Interviewer: A lone histidine, on a loop beside largely hydrophobic strands, marks the site on our target, E3.1.11.2 from Mytilus.

The target sequence is: MGETIDLSGNFVILDITIQDYRITLAAIYGPNNDEPAFFDNIKNKISHFGNSSIVVVGDWNVVQDYEMDTLYYRNENNPQSKAKIHEVMHDLDLLDIWRLQHPFEKRYSWRGPNRKQSRLDYFMITSDIEAFVISSDIGISYRSDHSLILINLKFSSQIRGKGTWKFNDSLLKETEFIEKVKGDIKTVIEEYESDPSIDIETEDKQLI

The starting minibinder, 79 residues long, is: MSRRRDDDDDDLFIQIRGQPHHDKDPSGLKVEVEGLDSDLPVRFLGNAARFILVLIITDSNGKERRIKVEPVPEEELER

Folding the sequences together gives this model.
């Protein structure tokens, strides 16, 4: 099935494995109009890769917080797209990492007419990646009304796990199980935390 | 055993950069990989004609790989 034809060139999804880290990275160019279906479609396409470690970057064309993320706007735009993005963030466990790291800072990625400014370009990352983010930044505009955006990640054995070399096949099986469940339904993560059968598996690993 | 201590030197640095690209009618996707073999397991979906994406991957030895995804002008497709 040609499941995900991008006729307008508004997204790409890369599913990358680098040394034992798998990251599903989506770059998007969101519509200017109020179009929640675009974001729902992106969620579905990302989910087809079955990976729970996700980065979505791009020009979303939607403001997350009009008080913090705009200057000189008189009206809020795209309310249905905004609501859909929040639904996608909940369903995929995504965080607006720049805002998380800069909770009180007012900085913008776009400059428009009548001195309007807004933060339309940002990274959304899954919470399992958050600990690996060293920094996130909104760069300088060069020959564009949009700024370049970036994040810097560091993956190390210290963050990955405490008993790194004791990591054996049993723990790999648990990891694969968790990743499959996260990729399908987020409610299973909550069930995993309270499920006695997971405790039994953990005790077996401790005995080894 | 010394290999286990050298495994702690497997830190991986990744920088991801993004910027919109306002080419009105991009006709293709170009993926360039620099610095290492092209055997990275990468699967693609879509056609990112309106956004430039750069990944810079640096291992613990300082060895760098770059993945750049950008639109290809129609002229380059007709070489």
């Amino acid at each position: 099935m040609g499941e995900t034809i991008d006729l307008s060139g508004n997204f790409v999804i890369l599913d990358i494995t680098i040394q034992d880290y798998r990251i599903t990275l989506a770059a998007i160019y969101g519509p200017n109009n109020d179009e929640p279906a675009f974001f729902d479609n992106i969620k579905n396409k990302i989910s087809h890769f079955g990976n729970s470690s996700i980065v979505v970057v791009g020009d979303w064309n939607v403001v997350q917080d009009y008080e913090m993320d705009t200057l000189y706007y008189r009206n809020e735009n795209n309310p249905q797209s905004k609501a859909k993005i929040h639904e996608v963030m909940h369903d995929l466990d995504l965080l607006d990492i720049w805002r998380l790291q800069h909770p009180f800072e007012k900085r913008y990625s776009w400059r428009g007419p009548n001195r309007k400014q807004s933060r339309l370009d940002y990274f959304m990352i899954t919470s399992d990646i958050e600990a690996f983010v060293i920094s996130s930044d909104i760069g300088i505009s060069y020959r564009s009304d949009h700024s370049l955006i970036l994040i810097n990640l560091k993956f190390s054995s210290q963050i990955r796990g405490k008993g790194t070399w004791k990591f054996n096949d049993s723990l790999l099986k648990e990891t694969e199980f968790i990743e499959k469940v996260k990729g399908d339904i987020k409610t299973v993560i909550e069930e995993y935390e309270s499920d006695p059968s997971i405790d039994i598996e953990t005790e077996d690993k401790q005995l080894i | 055993m010394s290999r286990r201590r050298d495994d702690d030197d497997d830190d991986l640095f990744i920088q991801i950069r993004g910027q919109p690209h306002h080419d009105k009618d991009p006709s293709g996707l170009k993926v360039e990989v620099e610095g290492l073999d092209s055997d990275l397991p990468v699967r693609f979906l879509g056609n990112a004609a309106r956004f430039i994406l750069v990944l810079i991957i640096t291992d613990s030895n300082g060895k760098e790989r770059r993945i750049k995804v950008e639109p290809v002008p129609e002229e380059e497709l007709e070489r």

What do the verdicts rest on?

Designer: Every statement about binding comes from a predicted interface, so structures and outcomes alike are computed rather than measured. Each trial mutates the template, meaning the best binder so far.

Interviewer: Is binding to the target enhanced by Ile16Ala with Arg43Lys?

Designer: No, predicted binding is greatly diminished. In the template, Ile16 reaches from the first strand into a hydrophobic patch of target Leu25, Val55, Phe123, Ile151 and Leu153. Binder Arg43, on the third strand, pairs its backbone with target Asp15. The variant has no reliable placement. Alanine may leave the patch underfilled, but neither mutation is tested alone.

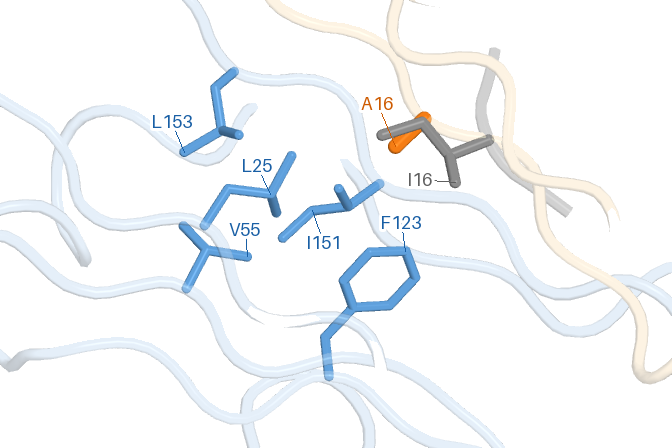
Ile16Ala is shown with the old side chain gray, the new one orange, and target Leu25, Val55, Phe123, Ile151 and Leu153 blue. These views use one predicted model apiece and draw its polar contacts as dashes; the description keeps to bonds found in a majority of the models.

Interviewer: Arg4Ile with Gln15Leu: keep or toss, binding-wise?

Designer: Toss; predicted binding worsens sharply, and the binder's position becomes uncertain. Its loop residue Arg4 has no lasting contact, while first-strand Gln15 hydrogen-bonds to target Asn152. Leucine's side chain cannot make that bond, a plausible cause, although Arg4Ile may contribute.

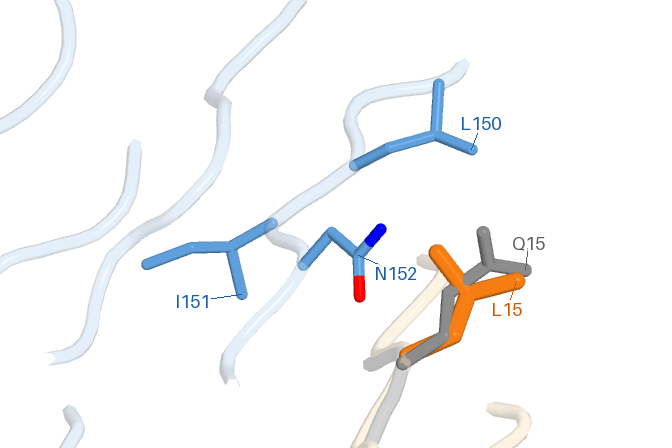
Gln15Leu is shown with target Leu150, Ile151 and Asn152.

Interviewer: Does Arg50Met make this a better binder?

Designer: No, it's predicted to be about the same. This loop position loses hydrogen bonds to target Ser8, Gly9 and Asn10 but still rests against target Tyr29 as the binder shifts. Those bonds appear dispensable.

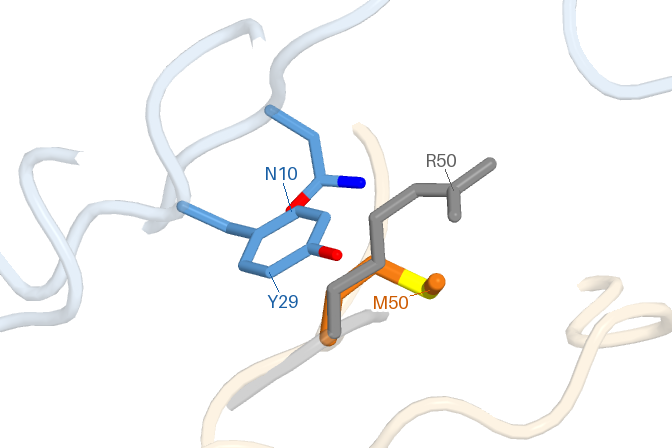
Arg50Met is shown near target Asn10 and Tyr29, with the old binder laid onto the new pose.

Interviewer: Is binding enhanced by Gln19Phe with Val69Trp?

Designer: No, it's greatly diminished in the prediction. Binder position 19, on the first strand, still touches target Leu148. On the fifth strand, tryptophan keeps valine's contact with target Leu14 but loses target Val12, and the binder moves. The larger rings may fit poorly, though these modest contact changes hardly explain the drop.

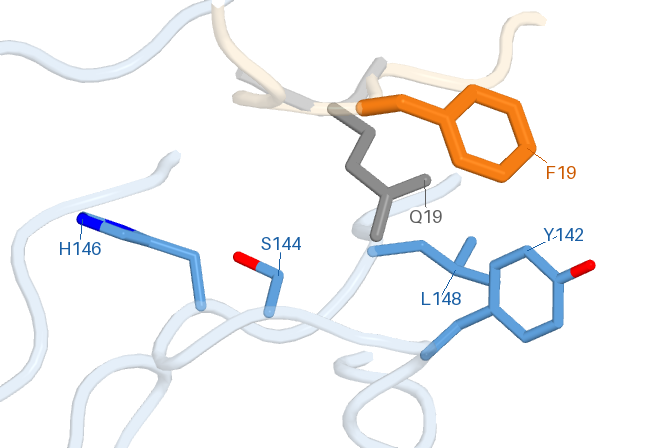
Gln19Phe is shown with target Tyr142, Ser144, His146 and Leu148.

Interviewer: Phe13Val: keep or toss?

Designer: Either. Predicted binding is essentially unaffected, so the template stays. Its first-strand phenylalanine lies against target Ile134 and Lys154, whereas valine only grazes target Leu153 and Lys154. The ring seems unnecessary, though a new contact between binder Leu29 and target Val12 could compensate.

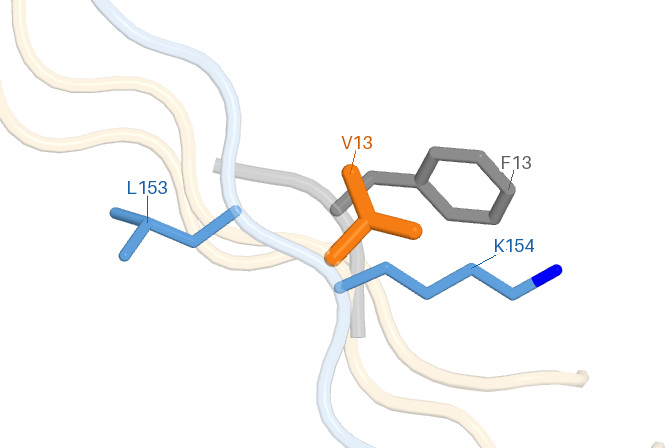
Phe13Val is shown near target Leu153 and Lys154, with the old binder laid onto the new pose.

Interviewer: Does Ile16Leu make it a better binder?

Designer: No, its modelled binding is hardly different. Leucine keeps the backbone hydrogen bond to target Ile151 and touches target Leu25, Phe123 and Ile151, while losing target Val55 and Leu153. An equally large hydrophobic side chain apparently covers enough of the patch.

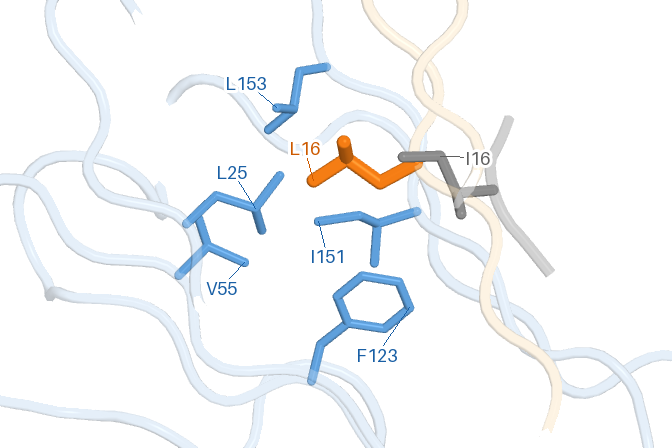
Ile16Leu is shown with target Leu25, Val55, Phe123, Ile151 and Leu153.

Interviewer: Is binding enhanced by Leu12Ala with Ala49Gln?

Designer: No, computed binding is far weaker, with no dependable arrangement of the complex. The template's first-strand Leu12 lies against target Ile18 and Gln19, and its loop residue Ala49 sits against target Gly9, their backbones hydrogen-bonded. Lost hydrophobic contact, crowding in the loop, or both could be responsible.

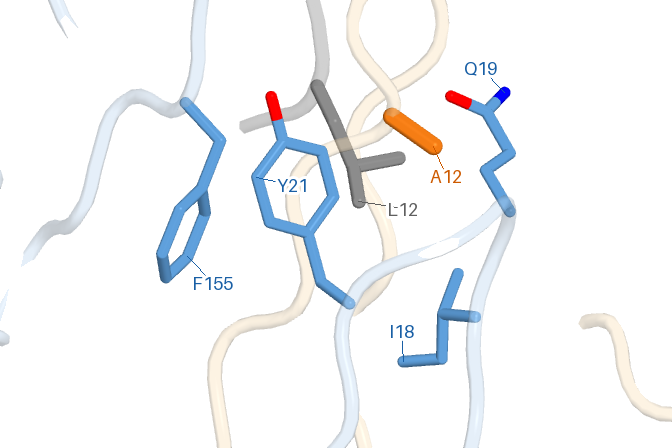
Leu12Ala is shown near target Ile18, Gln19, Tyr21 and Phe155, with the variant laid onto the earlier pose.

Interviewer: Ile14Asn: keep or toss?

Designer: Toss; predicted binding worsens greatly, and the binder cannot be placed reliably. Its first-strand Ile14 pairs backbones with target Leu153 and nestles against target Leu153 and Phe155. Asparagine is similar in size but polar, and those greasy side chains probably offer its amide nothing to replace water.

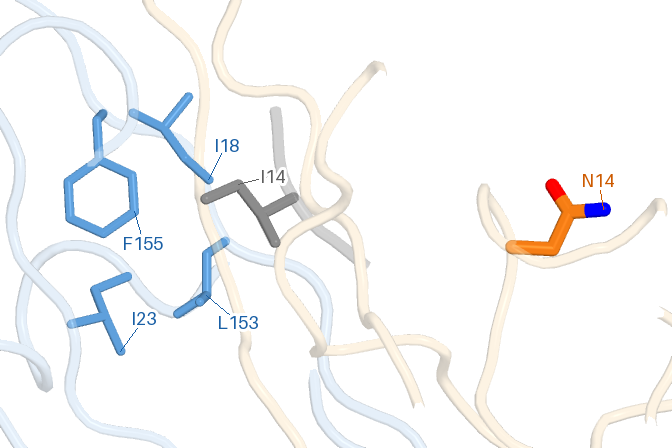
Ile14Asn is shown near target Ile18, Ile23, Leu153 and Phe155, with the variant laid onto the earlier pose.

Interviewer: Does Ile16Met with Arg50Glu make a better binder?

Designer: No, it's expected to bind much the same. Flexible, hydrophobic methionine reaches the same patch as isoleucine. Glutamate loses arginine's hydrogen bonds but still touches target Tyr29, so even charge reversal seems tolerated in this combination. The starting design remains the template.

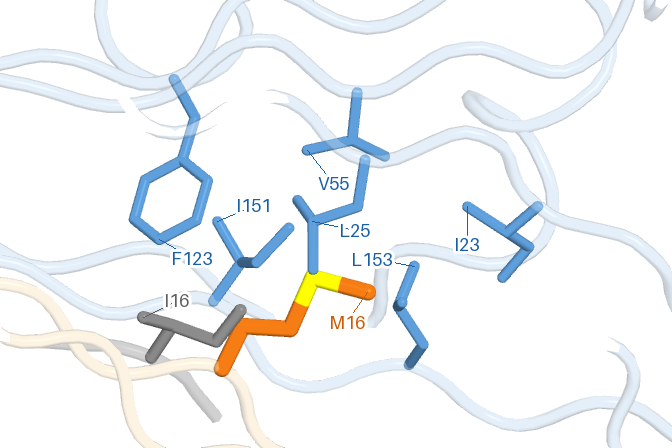
Ile16Met is shown with target Ile23, Leu25, Val55, Phe123, Ile151 and Leu153.

Interviewer: Is binding enhanced by the Gly18Phe variant?

Designer: Yes, predicted binding is enhanced, and this becomes the template. The first-strand glycine offers only a backbone hydrogen bond to target Ile149. Phenylalanine keeps it and adds packing against target Ala27, Val57, Gly58, Asp59 and Ile149. Filling the space over the target's small alanine and glycine probably outweighs losses as the binder shifts, including binder His22's hydrogen bond to target Tyr29.

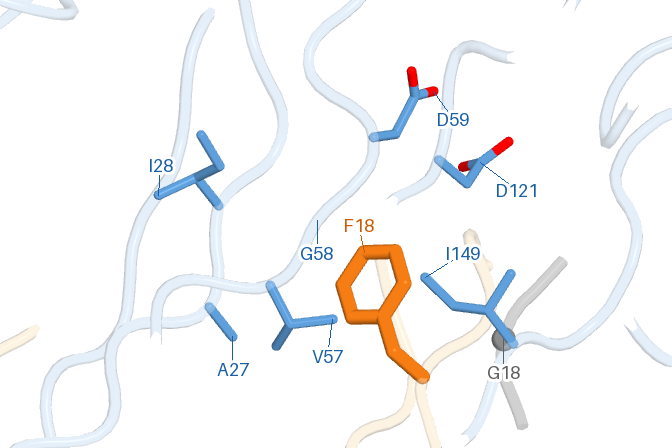
Gly18Phe is shown with target Ala27, Val57, Gly58, Asp59 and Ile149.

Interviewer: Leu55Arg: keep or toss?

Designer: Toss; modelled binding worsens sharply. The fourth-strand leucine only brushes target Ile16 and Leu25, and arginine finds no stable partner on the target. The binder shifts, its Phe18 leaving target Ala27 and its Pro41 losing a backbone bond to target Thr17. A charge in these hydrophobic surroundings may disturb the binder's own packing or its seating.

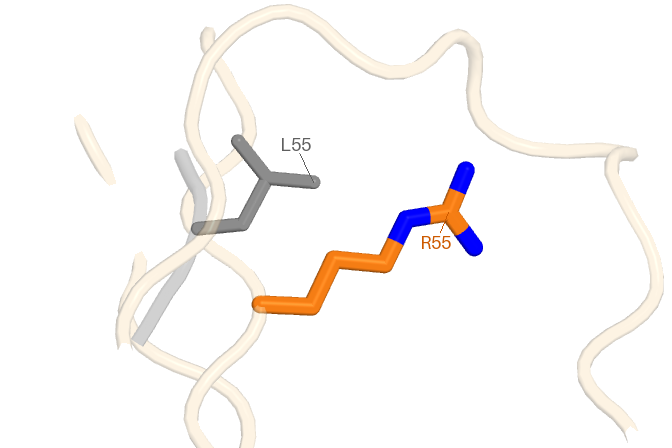
Leu55Arg is shown with the old binder laid onto the new pose and no target residue close enough to draw.

Interviewer: Does Asp11Leu make it a better binder?

Designer: No, the prediction is about the same. This loop position gives up a salt bridge to target Lys154 and a hydrogen bond to target Ser156, yet leucine touches both. Competition from water may make those polar bonds worth little.

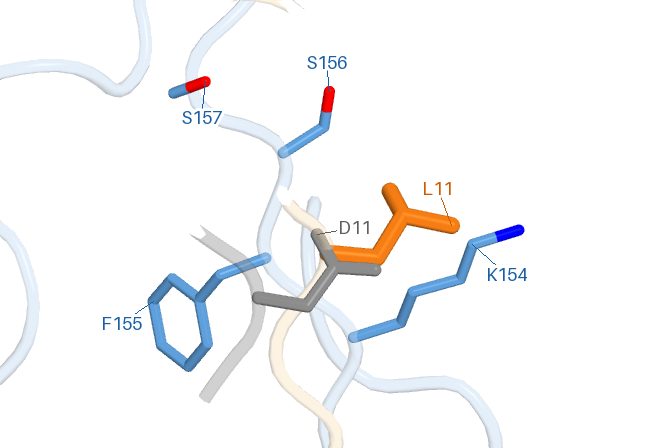
Asp11Leu is shown with target Lys154, Phe155, Ser156 and Ser157.

Interviewer: Is binding enhanced by Arg50Ile?

Designer: No, predicted binding is essentially unaltered. Isoleucine drops the hydrogen bond to target Asn10 while staying against that residue and target Tyr29. As with methionine and glutamate, this suggests the loop doesn't need arginine's charge.

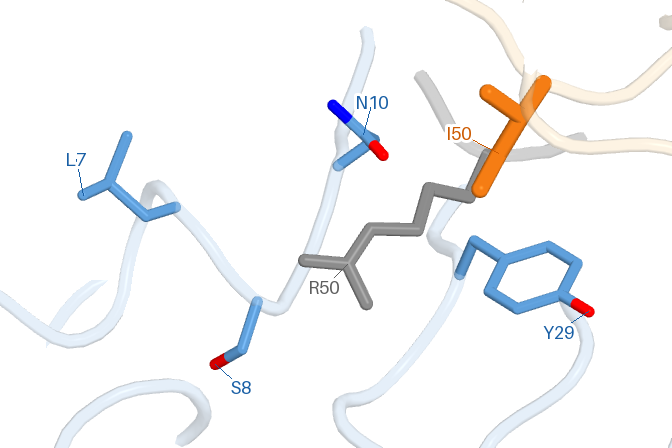
Arg50Ile is shown with target Leu7, Ser8, Asn10 and Tyr29.

Interviewer: Phe18Leu with Pro41Thr: keep or toss?

Designer: Keep; predicted binding improves, and both enter the template. Leucine covers less than phenylalanine but still meets target Val57 and Gly58 and pairs backbones with target Ile149. Third-strand threonine keeps the backbone bond to target Thr17, though it loses proline's packing there. As the binder resettles, its Asp39 gains a backbone bond to target Gln19, its Arg17 meets target Leu150, and its Ile67 meets target Ile16. Threonine suits strands better than proline and may help extend the pairing, but neither mutation can be credited alone.

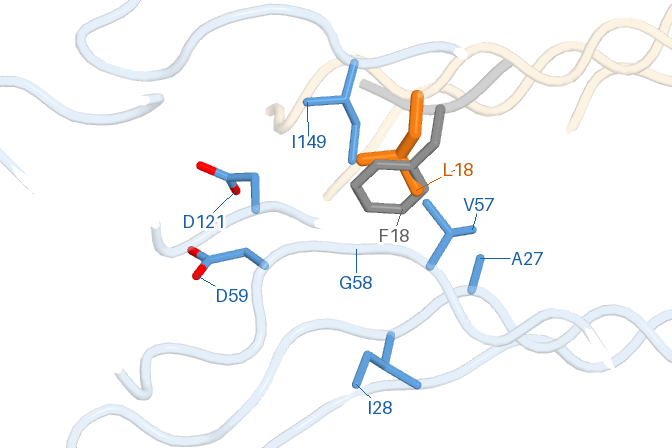
Phe18Leu is shown with target Ala27, Val57, Gly58, Asp59 and Ile149.

Interviewer: Does Ala48Arg make this a better binder?

Designer: No, computed binding is much the same. Either residue at this loop position touches target Asn10, and the added charge gains no salt bridge, which may be why little changes.

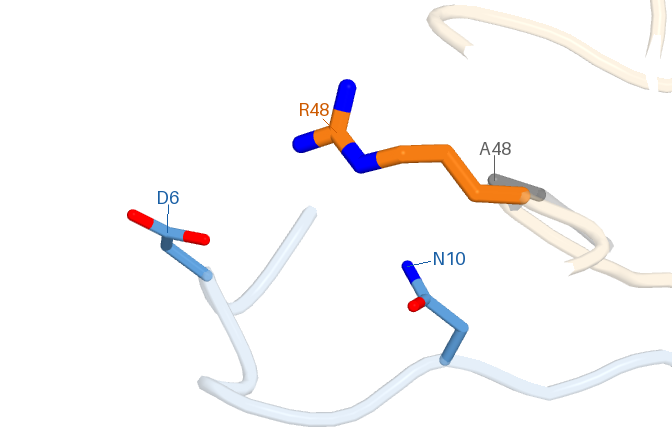
Ala48Arg is shown with target Asp6 and Asn10.

Interviewer: Is binding enhanced by Asp10Asn?

Designer: No, it's essentially unaltered in the prediction. This loop residue keeps its backbone hydrogen bond to target Tyr21 and loses its bond to target Ser157, which seems to matter little.

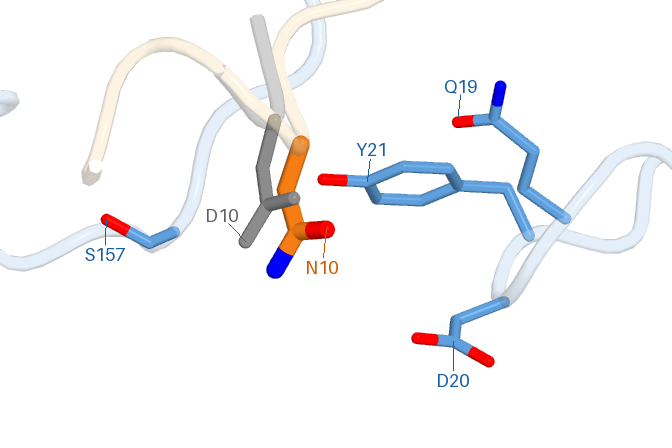
Asp10Asn is shown with target Gln19, Asp20, Tyr21 and Ser157.

Interviewer: Which design comes out best overall?

Designer: The one carrying Gly18Leu and Pro41Thr relative to the start. It is predicted to bind far better than the starting design, with a confidently modelled interface.

Its sequence is: MSRRRDDDDDDLFIQIRLQPHHDKDPSGLKVEVEGLDSDLTVRFLGNAARFILVLIITDSNGKERRIKVEPVPEEELER

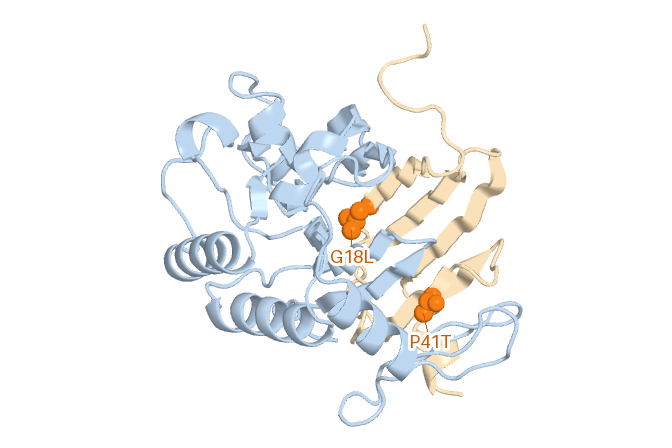
The whole final complex is shown with the target pale blue, the binder pale orange, and the side chains changed by Gly18Leu and Pro41Thr as orange spheres.

Interviewer: What does this target want from a binder?

Designer: The predictions favor backbone pairing backed by hydrophobic side chains. Binder positions 12, 14, 16 and 18 pair with target Phe155, Leu153, Ile151 and Ile149, while binder positions 39, 41, 43, 45 and 47 pair along the target from Gln19 to Phe11.

On the binder, they favor isoleucine at 14 and a substantial hydrophobic residue at 16, where isoleucine, leucine and methionine all appear to serve. Position 18 does better with a hydrophobic side chain than with glycine, and best as leucine alongside threonine at 41. Loop positions 10, 11, 48 and 50 tolerate the substitutions tried, as does strand position 13.

They disfavor asparagine at 14 and arginine at 55, probably because polar groups suit those surroundings poorly. On the less certain evidence of paired mutations, they also favor keeping the binder's Gln15, and avoiding alanine at 12 or 16 and large rings at 19 or 69.